# A minibinder at the strand edge of a DUF4442 protein

The surface covered by the binder combined an exposed β-strand edge, offering backbone hydrogen bonds, with neighboring helices bearing aromatic, aliphatic and polar side chains. It belonged to a DUF4442 domain-containing protein from Salinisphaeraceae, and the binder was an 82-residue miniprotein.

Target sequence: MAKASKLLQMWRRLENRPGGRWLFSRAVSWQAPYFSTIRPTVRLLQPGSCEVGMRKRRAVTNHIGSVHAIAMCNMAELAGGLMTDATVAPDYRWIPKAMSVEYRAIAKSDLIAHAYPIDRAAVLAPDTEYPVTVDVRDSASRIVLHAEITMWLSRPKPR

Starting binder sequence: MDEYIEEIDLSKKGNVFTLYVKIKYEDDSVELTGRLRKHDDGSWSPSSDIKYGGEDQEAQVKAKNRALEIMEDTFAYLIANN

Predicted structure:
Amino acid sequence: MAKASKLLQMWRRLENRPGGRWLFSRAVSWQAPYFSTIRPTVRLLQPGSCEVGMRKRRAVTNHIGSVHAIAMCNMAELAGGLMTDATVAPDYRWIPKAMSVEYRAIAKSDLIAHAYPIDRAAVLAPDTEYPVTVDVRDSASRIVLHAEITMWLSRPKPR
Amino acid sequence: MDEYIEEIDLSKKGNVFTLYVKIKYEDDSVELTGRLRKHDDGSWSPSSDIKYGGEDQEAQVKAKNRALEIMEDTFAYLIANN
Repeated sequence: MAKASKLLQMWRRLENRPGGRWLFSRAVSWQAPYFSTIRPTVRLLQPGSCEVGMRKRRAVTNHIGSVHAIAMCNMAELAGGLMTDATVAPDYRWIPKAMSVEYRAIAKSDLIAHAYPIDRAAVLAPDTEYPVTVDVRDSASRIVLHAEITMWLSRPKPR
Repeated sequence: MDEYIEEIDLSKKGNVFTLYVKIKYEDDSVELTGRLRKHDDGSWSPSSDIKYGGEDQEAQVKAKNRALEIMEDTFAYLIANN
């Protein structure tokens, strides 16, 4: 097992089957319904890396026709959370503590968020901060949003 | 129980507008500090710092979404009127 989380195990079973990435992405929306409005598509999940896609739709755009900050921040937070879940030991709990965001360009296309740790060599420990970077890119691969998320790692109580 | 605005403030220093908003939702909270910088060429650079309080991620995300909605509306107003 190599201490893979349950979500990472599910991804590994599904990612190469017909419709498997779509089904996994639906399952993620069920497990975290507070992100369901972005209709995320998980494109990659492994320790240290997660990619989440979002199609540009009216529900995620402002009245000027660009993707609004809520949707971009939500896809960034989801990608960061999935990457953290896939990276830390399955008996760890994680929760966002802070998120710093730069809105670098107007987002007018489908978007892809890529989450990765700031320091891939960092030793993971409970009761510590785990800094994660997320870059959100448009269809031209330009970064429209850059986020740094500070995760708080803890060990869940046995009870 | 619905989220509510516990604190909100808008200020300007030089070419930077700063929005602070604190949203409470149940036992959780989000503090958002949004900054909107106007450059000499007329372009704008927005950013935000978000701090989460509490342990319920669903509550935190709902509070964050409300804070981001307020920020986006405020920045649109500032851009249109400055």

In the starting model, the binder's fourth strand paired with the target's edge from K97 to Y103. The binder's helix lay alongside, running from target Y34 and F35 past I70, C73, N74 and E77.

All structures and binding effects came from a model's assessment of the interface, not from experiment. Each mutant was built on and compared with the baseline, the best design up to that point.

## 1. Binder positions 60 and 71

Q to E at position 60, together with M to F at position 71, gave much lower predicted affinity. Binder Q60 had grazed target I95 and P96, whereas E60 made no lasting contact. F71 rested on target Y103, as methionine had. Elsewhere, packing against target M99, Y34 and F35 diminished, suggesting a wider disturbance that could not be assigned to either substitution.

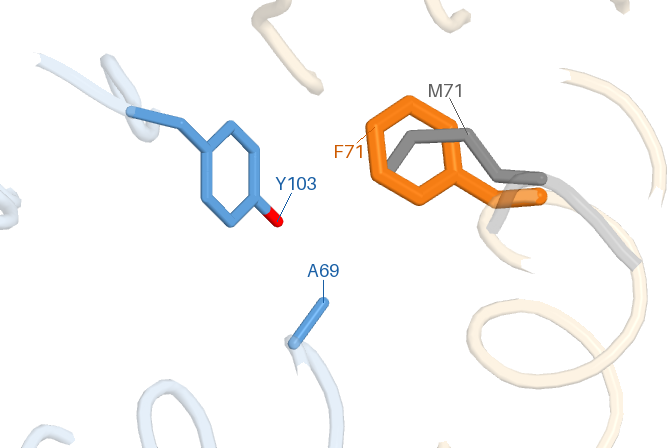
M to F at position 71 near target A69 and Y103, with the old side chain gray, the new one orange and target residues blue. Only one of the repeated predictions is pictured each time, with dashes for its possible hydrogen bonds; the text follows the consensus of the predictions, so the two can differ.

## 2. Binder position 51

Replacing K with R at position 51 left predicted affinity essentially unchanged. Either side chain only brushed target K97 and A98, so this exchange of positive charges probably had little to act on. Lysine was retained.

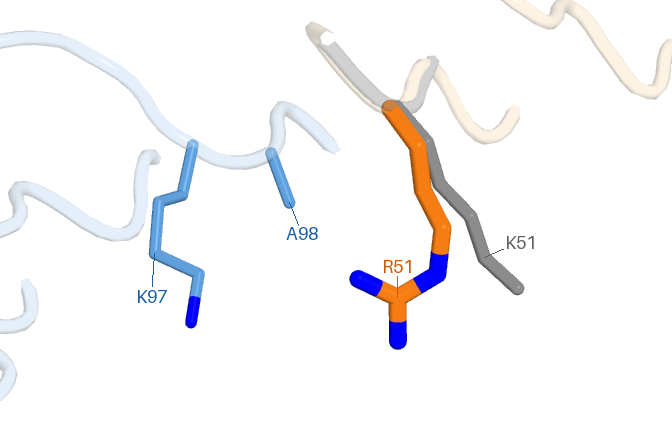
K to R at position 51, beside target K97 and A98.

## 3. Binder positions 48, 50 and 58

This mutant combined S to Y at position 48, I to V at position 50 and E to M at position 58. Predicted affinity was far lower, and the binder could not be placed reliably. In the baseline, binder S48 and I50 paired with the backbone of target V101 and M99, while binder E58 lay against target Y34. Tyrosine may have crowded the strand, but the cause remained unresolved.

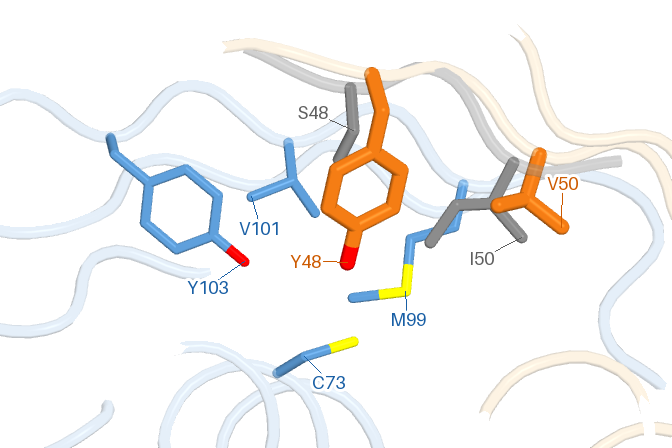
S to Y at position 48 and I to V at position 50, with target C73, M99, V101 and Y103.

## 4. Binder positions 48 and 58

With S to F at position 48 and E to K at position 58, predicted affinity was again much lower. F48 preserved the backbone pairing and packed against target C73, V101 and Y103, but could not reproduce serine's hydrogen bond to Y103. K58 lost touch with target Y34, and binder I50, Q57 and M71 lost packing too. The ring may have gained its contacts at its neighbors' expense, although the lysine could also have contributed.

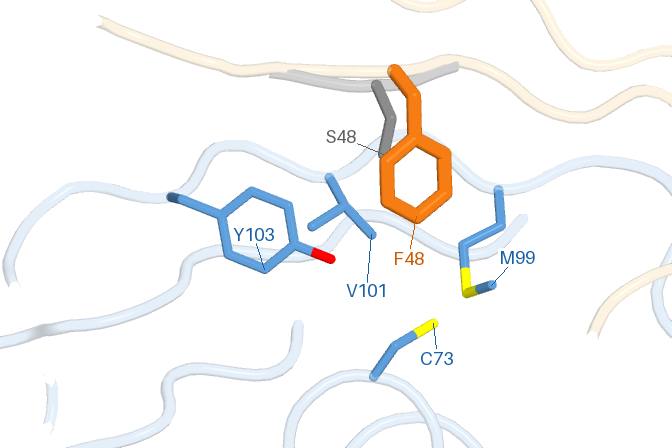
S to F at position 48, among target C73, M99, V101 and Y103.

## 5. Binder positions 50, 52 and 55

I to S at position 50, Y to H at position 52 and E to A at position 55 produced far lower predicted affinity, with no dependable binding geometry. Binder I50 had packed on target M99, and binder E55 had skirted target R93 and I95. Binder Y52 had paired with target K97, covered P96 through A98 and hydrogen-bonded to E77. Shortening the side chains at 50 and 52 together plausibly undermined the strand.

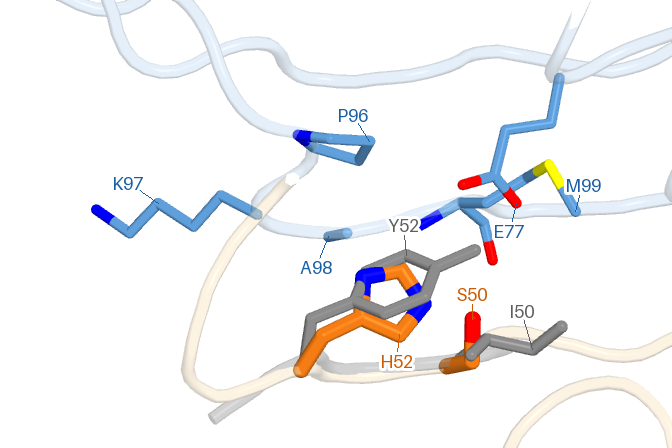
Y to H at position 52 and I to S at position 50, overlaid on the baseline pose with target E77 and P96 through M99.

## 6. Binder position 50

On its own, I to S at position 50 lowered predicted affinity. Serine kept the backbone hydrogen bond to target M99 but gave up isoleucine's packing against it. A small polar residue probably supported this part of the sheet less well than a hydrophobic, β-branched one.

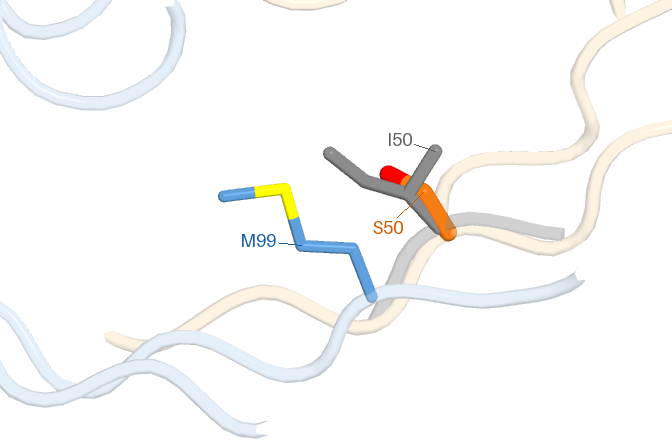
I to S at position 50, opposite target M99.

## 7. Binder positions 46 and 58

Predicted affinity was lower after P to D at position 46 and E to K at position 58. D46 still paired with and packed against target Y103, and K58 remained on target Y34. The contacts therefore did not explain the loss.

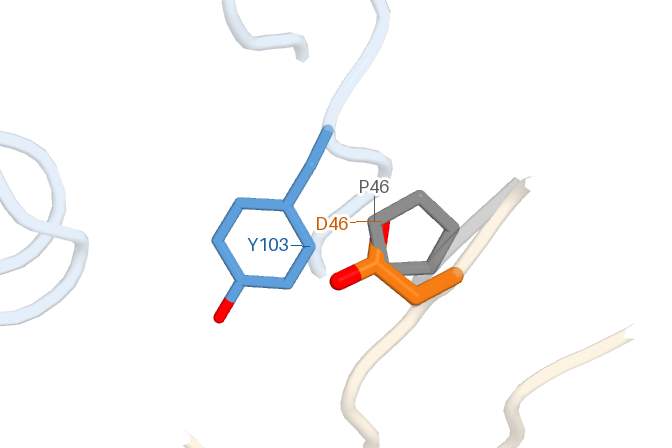
P to D at position 46, next to target Y103.

## 8. Binder positions 54, 57 and 58

The substitutions G to S at position 54, Q to F at position 57 and E to Y at position 58 lowered predicted affinity. S54, like glycine, stayed at the margin of target I95. F57 traded target Y34 for F35 and P96, while Y58 kept Y34, added A32 and hydrogen-bonded to the Q31 backbone. However, binder N65 lost its hydrogen bond to target N74, and binder I50 and V61 lost packing. The added bulk may have shifted the helix.

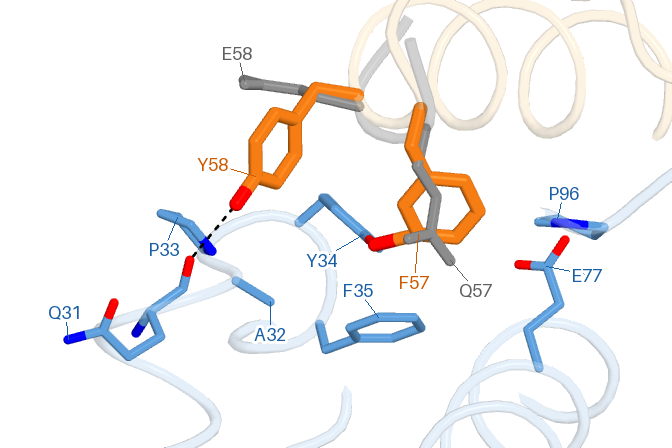
Q to F at position 57 and E to Y at position 58, with target Q31 through F35, E77 and P96.

## 9. Binder positions 55 and 72

E to Q at position 55 and E to L at position 72 made no appreciable difference to predicted affinity. Position 55 remained peripheral. Binder E72 had lain against target H68 and hydrogen-bonded to the A69 backbone, whereas leucine packed on target A69 and I70. Binder N65 also lost its bond to target N74. Hydrophobic gains perhaps offset polar losses, and the baseline stood.

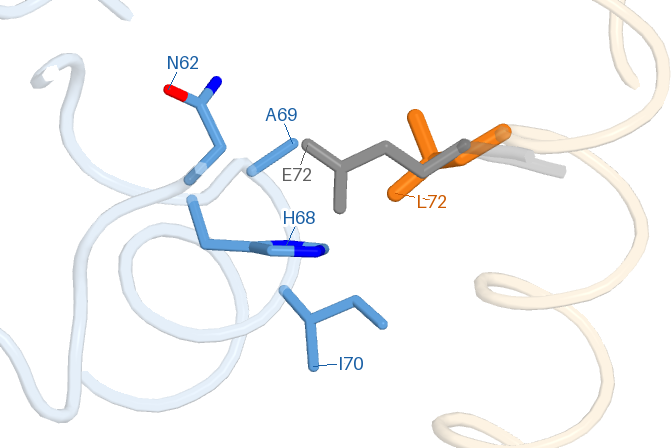
E to L at position 72, near target N62, H68, A69 and I70.

## 10. Binder positions 60 and 69

A mutant carrying Q to I at position 60 and E to V at position 69 had lower predicted affinity. V69 packed on target I70, which glutamate had only skimmed, but I60 lost glutamine's light contact with target I95 and P96. Packing on target M99 and F35 also disappeared. Both new residues were β-branched and may have suited the binder's helix poorly.

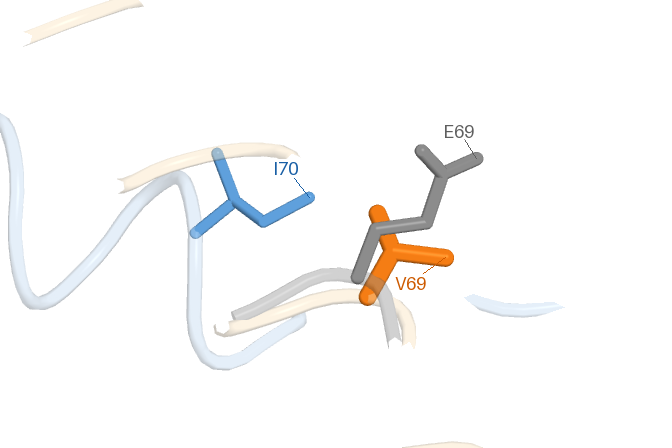
E to V at position 69, beside target I70.

## 11. Binder position 69

E to Q at position 69 yielded about the same predicted affinity and was not adopted. Glutamine lay closer against target I70, while binder I50 lost its packing on target M99. That packing could evidently lapse without a net penalty, so it may not fully explain the earlier serine result.

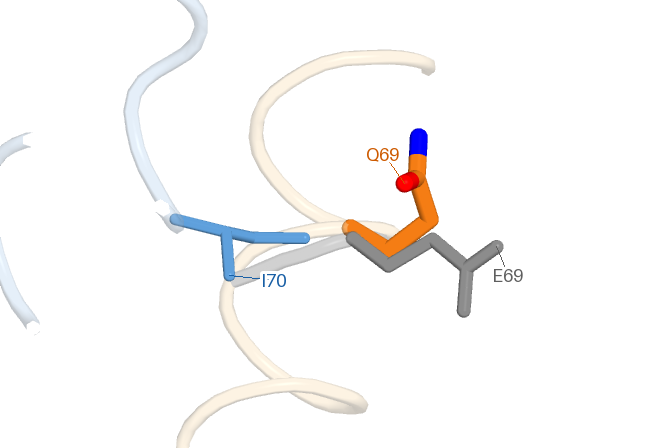
E to Q at position 69, beside target I70.

## 12. Binder positions 55, 61 and 69

Predicted affinity held level with E to Q at position 55, V to I at position 61 and E to G at position 69. I61 occupied valine's place on target Y34 and F35, while Q55 and G69 stayed at the fringe. Some packing elsewhere and the bond from binder N65 to target N74 were lost, without evident cost. The starting design remained the baseline.

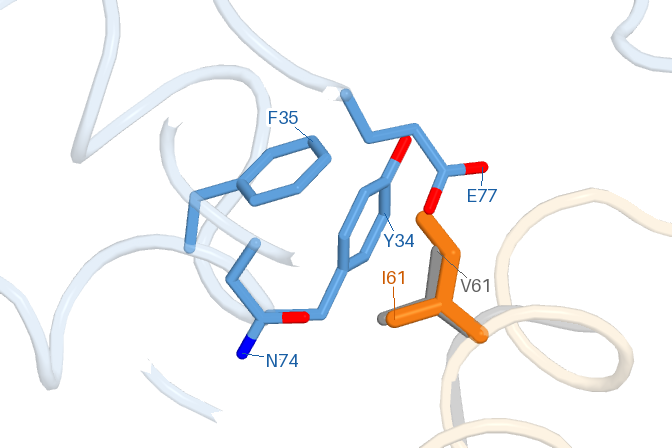
V to I at position 61, with target Y34, F35, N74 and E77.

## 13. Binder position 65

N to D at position 65 raised predicted affinity. Like asparagine, aspartate packed on target I70 and hydrogen-bonded to N74, and binder E72 gained packing on target A69. A carboxylate may have accepted the hydrogen bond from the target's amide more strongly, with little change in shape. This mutant became the baseline.

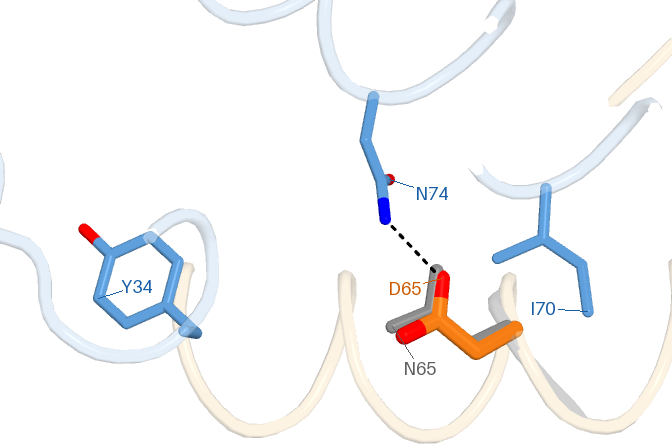
N to D at position 65, with target Y34, I70 and N74.

## 14. Binder positions 47, 49 and 55

S to P at position 47, D to N at position 49 and E to N at position 55 resulted in much lower predicted affinity and an uncertain placement. Binder D49 had hydrogen-bonded to target S100, while binder S47 and E55 had made only glancing contacts. Proline lacks a backbone NH and could have distorted the pairing strand, but it was not tested alone.

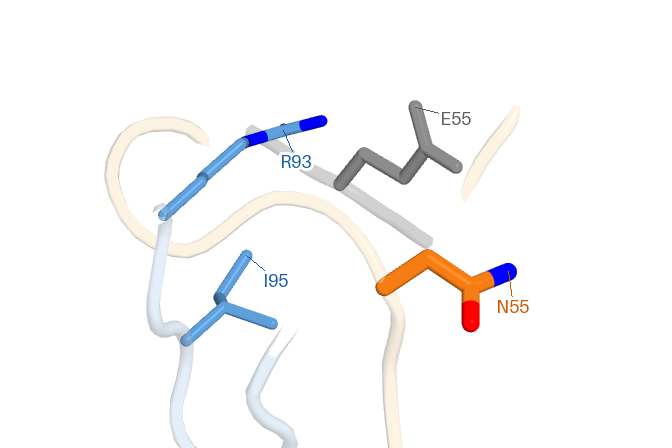
E to N at position 55, overlaid on the baseline pose near target R93 and I95.

## 15. Binder positions 48 and 57

Combining S to E at position 48 with Q to L at position 57 gave higher predicted affinity. E48 kept serine's backbone pairing with target V101 and its hydrogen bond and packing with Y103, and its longer side chain also packed on V101. L57 retained target P96, a suitably nonpolar partner, but left Y34. Binder S47 gained contact with target E102. Either substitution could have supplied the benefit, and both were carried forward.

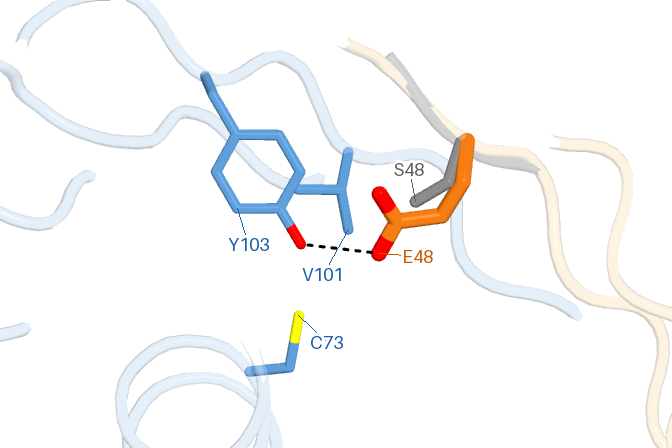
S to E at position 48, with target C73, V101 and Y103.

## 16. Binder positions 48, 58 and 72

After E to K at position 48, E to I at position 58 and E to D at position 72, predicted affinity was far lower. The binder adopted a different pose, in which none of the new residues held a stable contact. The glutamates had engaged target V101 and Y103, Y34, and H68 and A69, respectively. Altering such widely spaced supports together may have dislodged it.

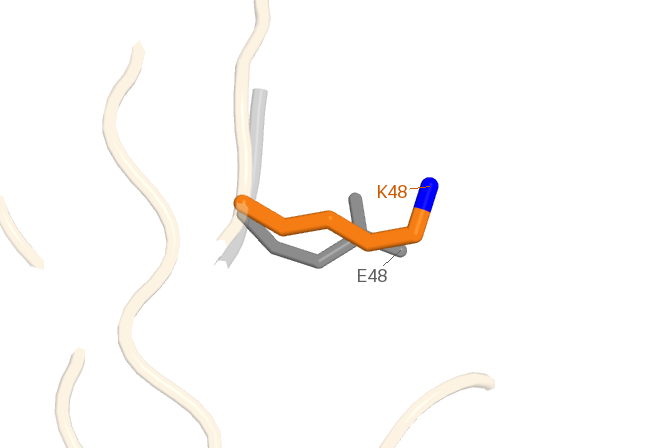
E to K at position 48, with the previous binder overlaid on the new pose and no target residue close enough to draw.

## 17. Binder positions 48, 64 and 69

E to N at position 48, K to M at position 64 and E to K at position 69 led to higher predicted affinity. N48 preserved glutamate's interactions with target V101 and Y103, and position 69 still scarcely reached target I70. Binder K64 had hydrogen-bonded to target N74 and formed a salt bridge with E77, whereas M64 packed on target C73. Binder Y52 gained packing on target M99. Methionine may have avoided the cost of burying a charge, though no substitution was isolated. All three were kept.

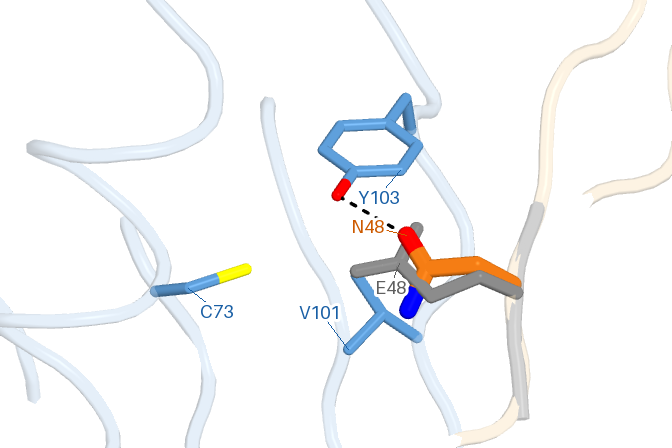
E to N at position 48, with target C73, V101 and Y103.

## The final design and what the predictions favor

Mutant 17 was the best design overall, with a confidently modelled interface and much higher predicted affinity than the start. It differed from the starting binder by N48, L57, M64, D65 and K69.

Final binder sequence: MDEYIEEIDLSKKGNVFTLYVKIKYEDDSVELTGRLRKHDDGSWSPSNDIKYGGEDLEAQVKAMDRALKIMEDTFAYLIANN

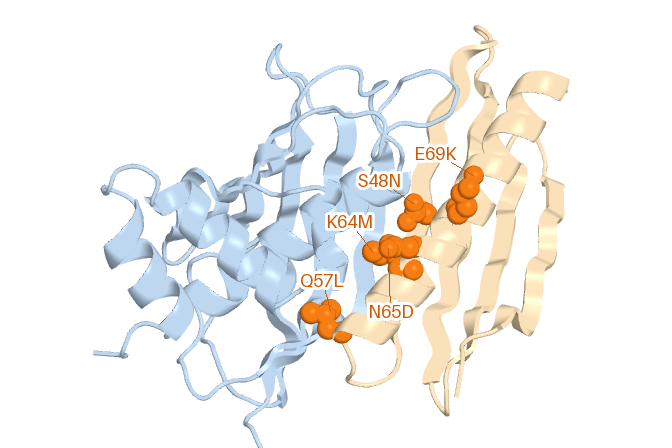
The final complex, with the target pale blue, the binder pale orange and side chains that differ from the start as orange spheres.

The predictions favored an intact strand, with binder positions 46, 48, 50 and 52 pairing with target Y103, V101, M99 and K97. Position 48 fared best with a polar side chain able to hydrogen-bond to target Y103, as asparagine and glutamate did. Isoleucine was preferred to serine at position 50, and tyrosine at 52 linked the strand to target E77.

On the binder's helix, the best model placed nonpolar L57 and V61 at the target's Y34, F35 and P96 patch, M64 and L68 against target C73 and I70, and M71 on target Y103. Aspartate at 65, facing target N74, was the only gain traced to a single substitution. The salt bridge from binder position 64 proved dispensable, and peripheral positions 51, 55 and 69 tolerated some variation.

The predictions argued against aromatic residues or lysine at binder position 48, proline at 47, and replacing Q60 or E58, although all of these were tested only in combination. Added bulk that made new local contacts while loosening the rest of the interface was not favored.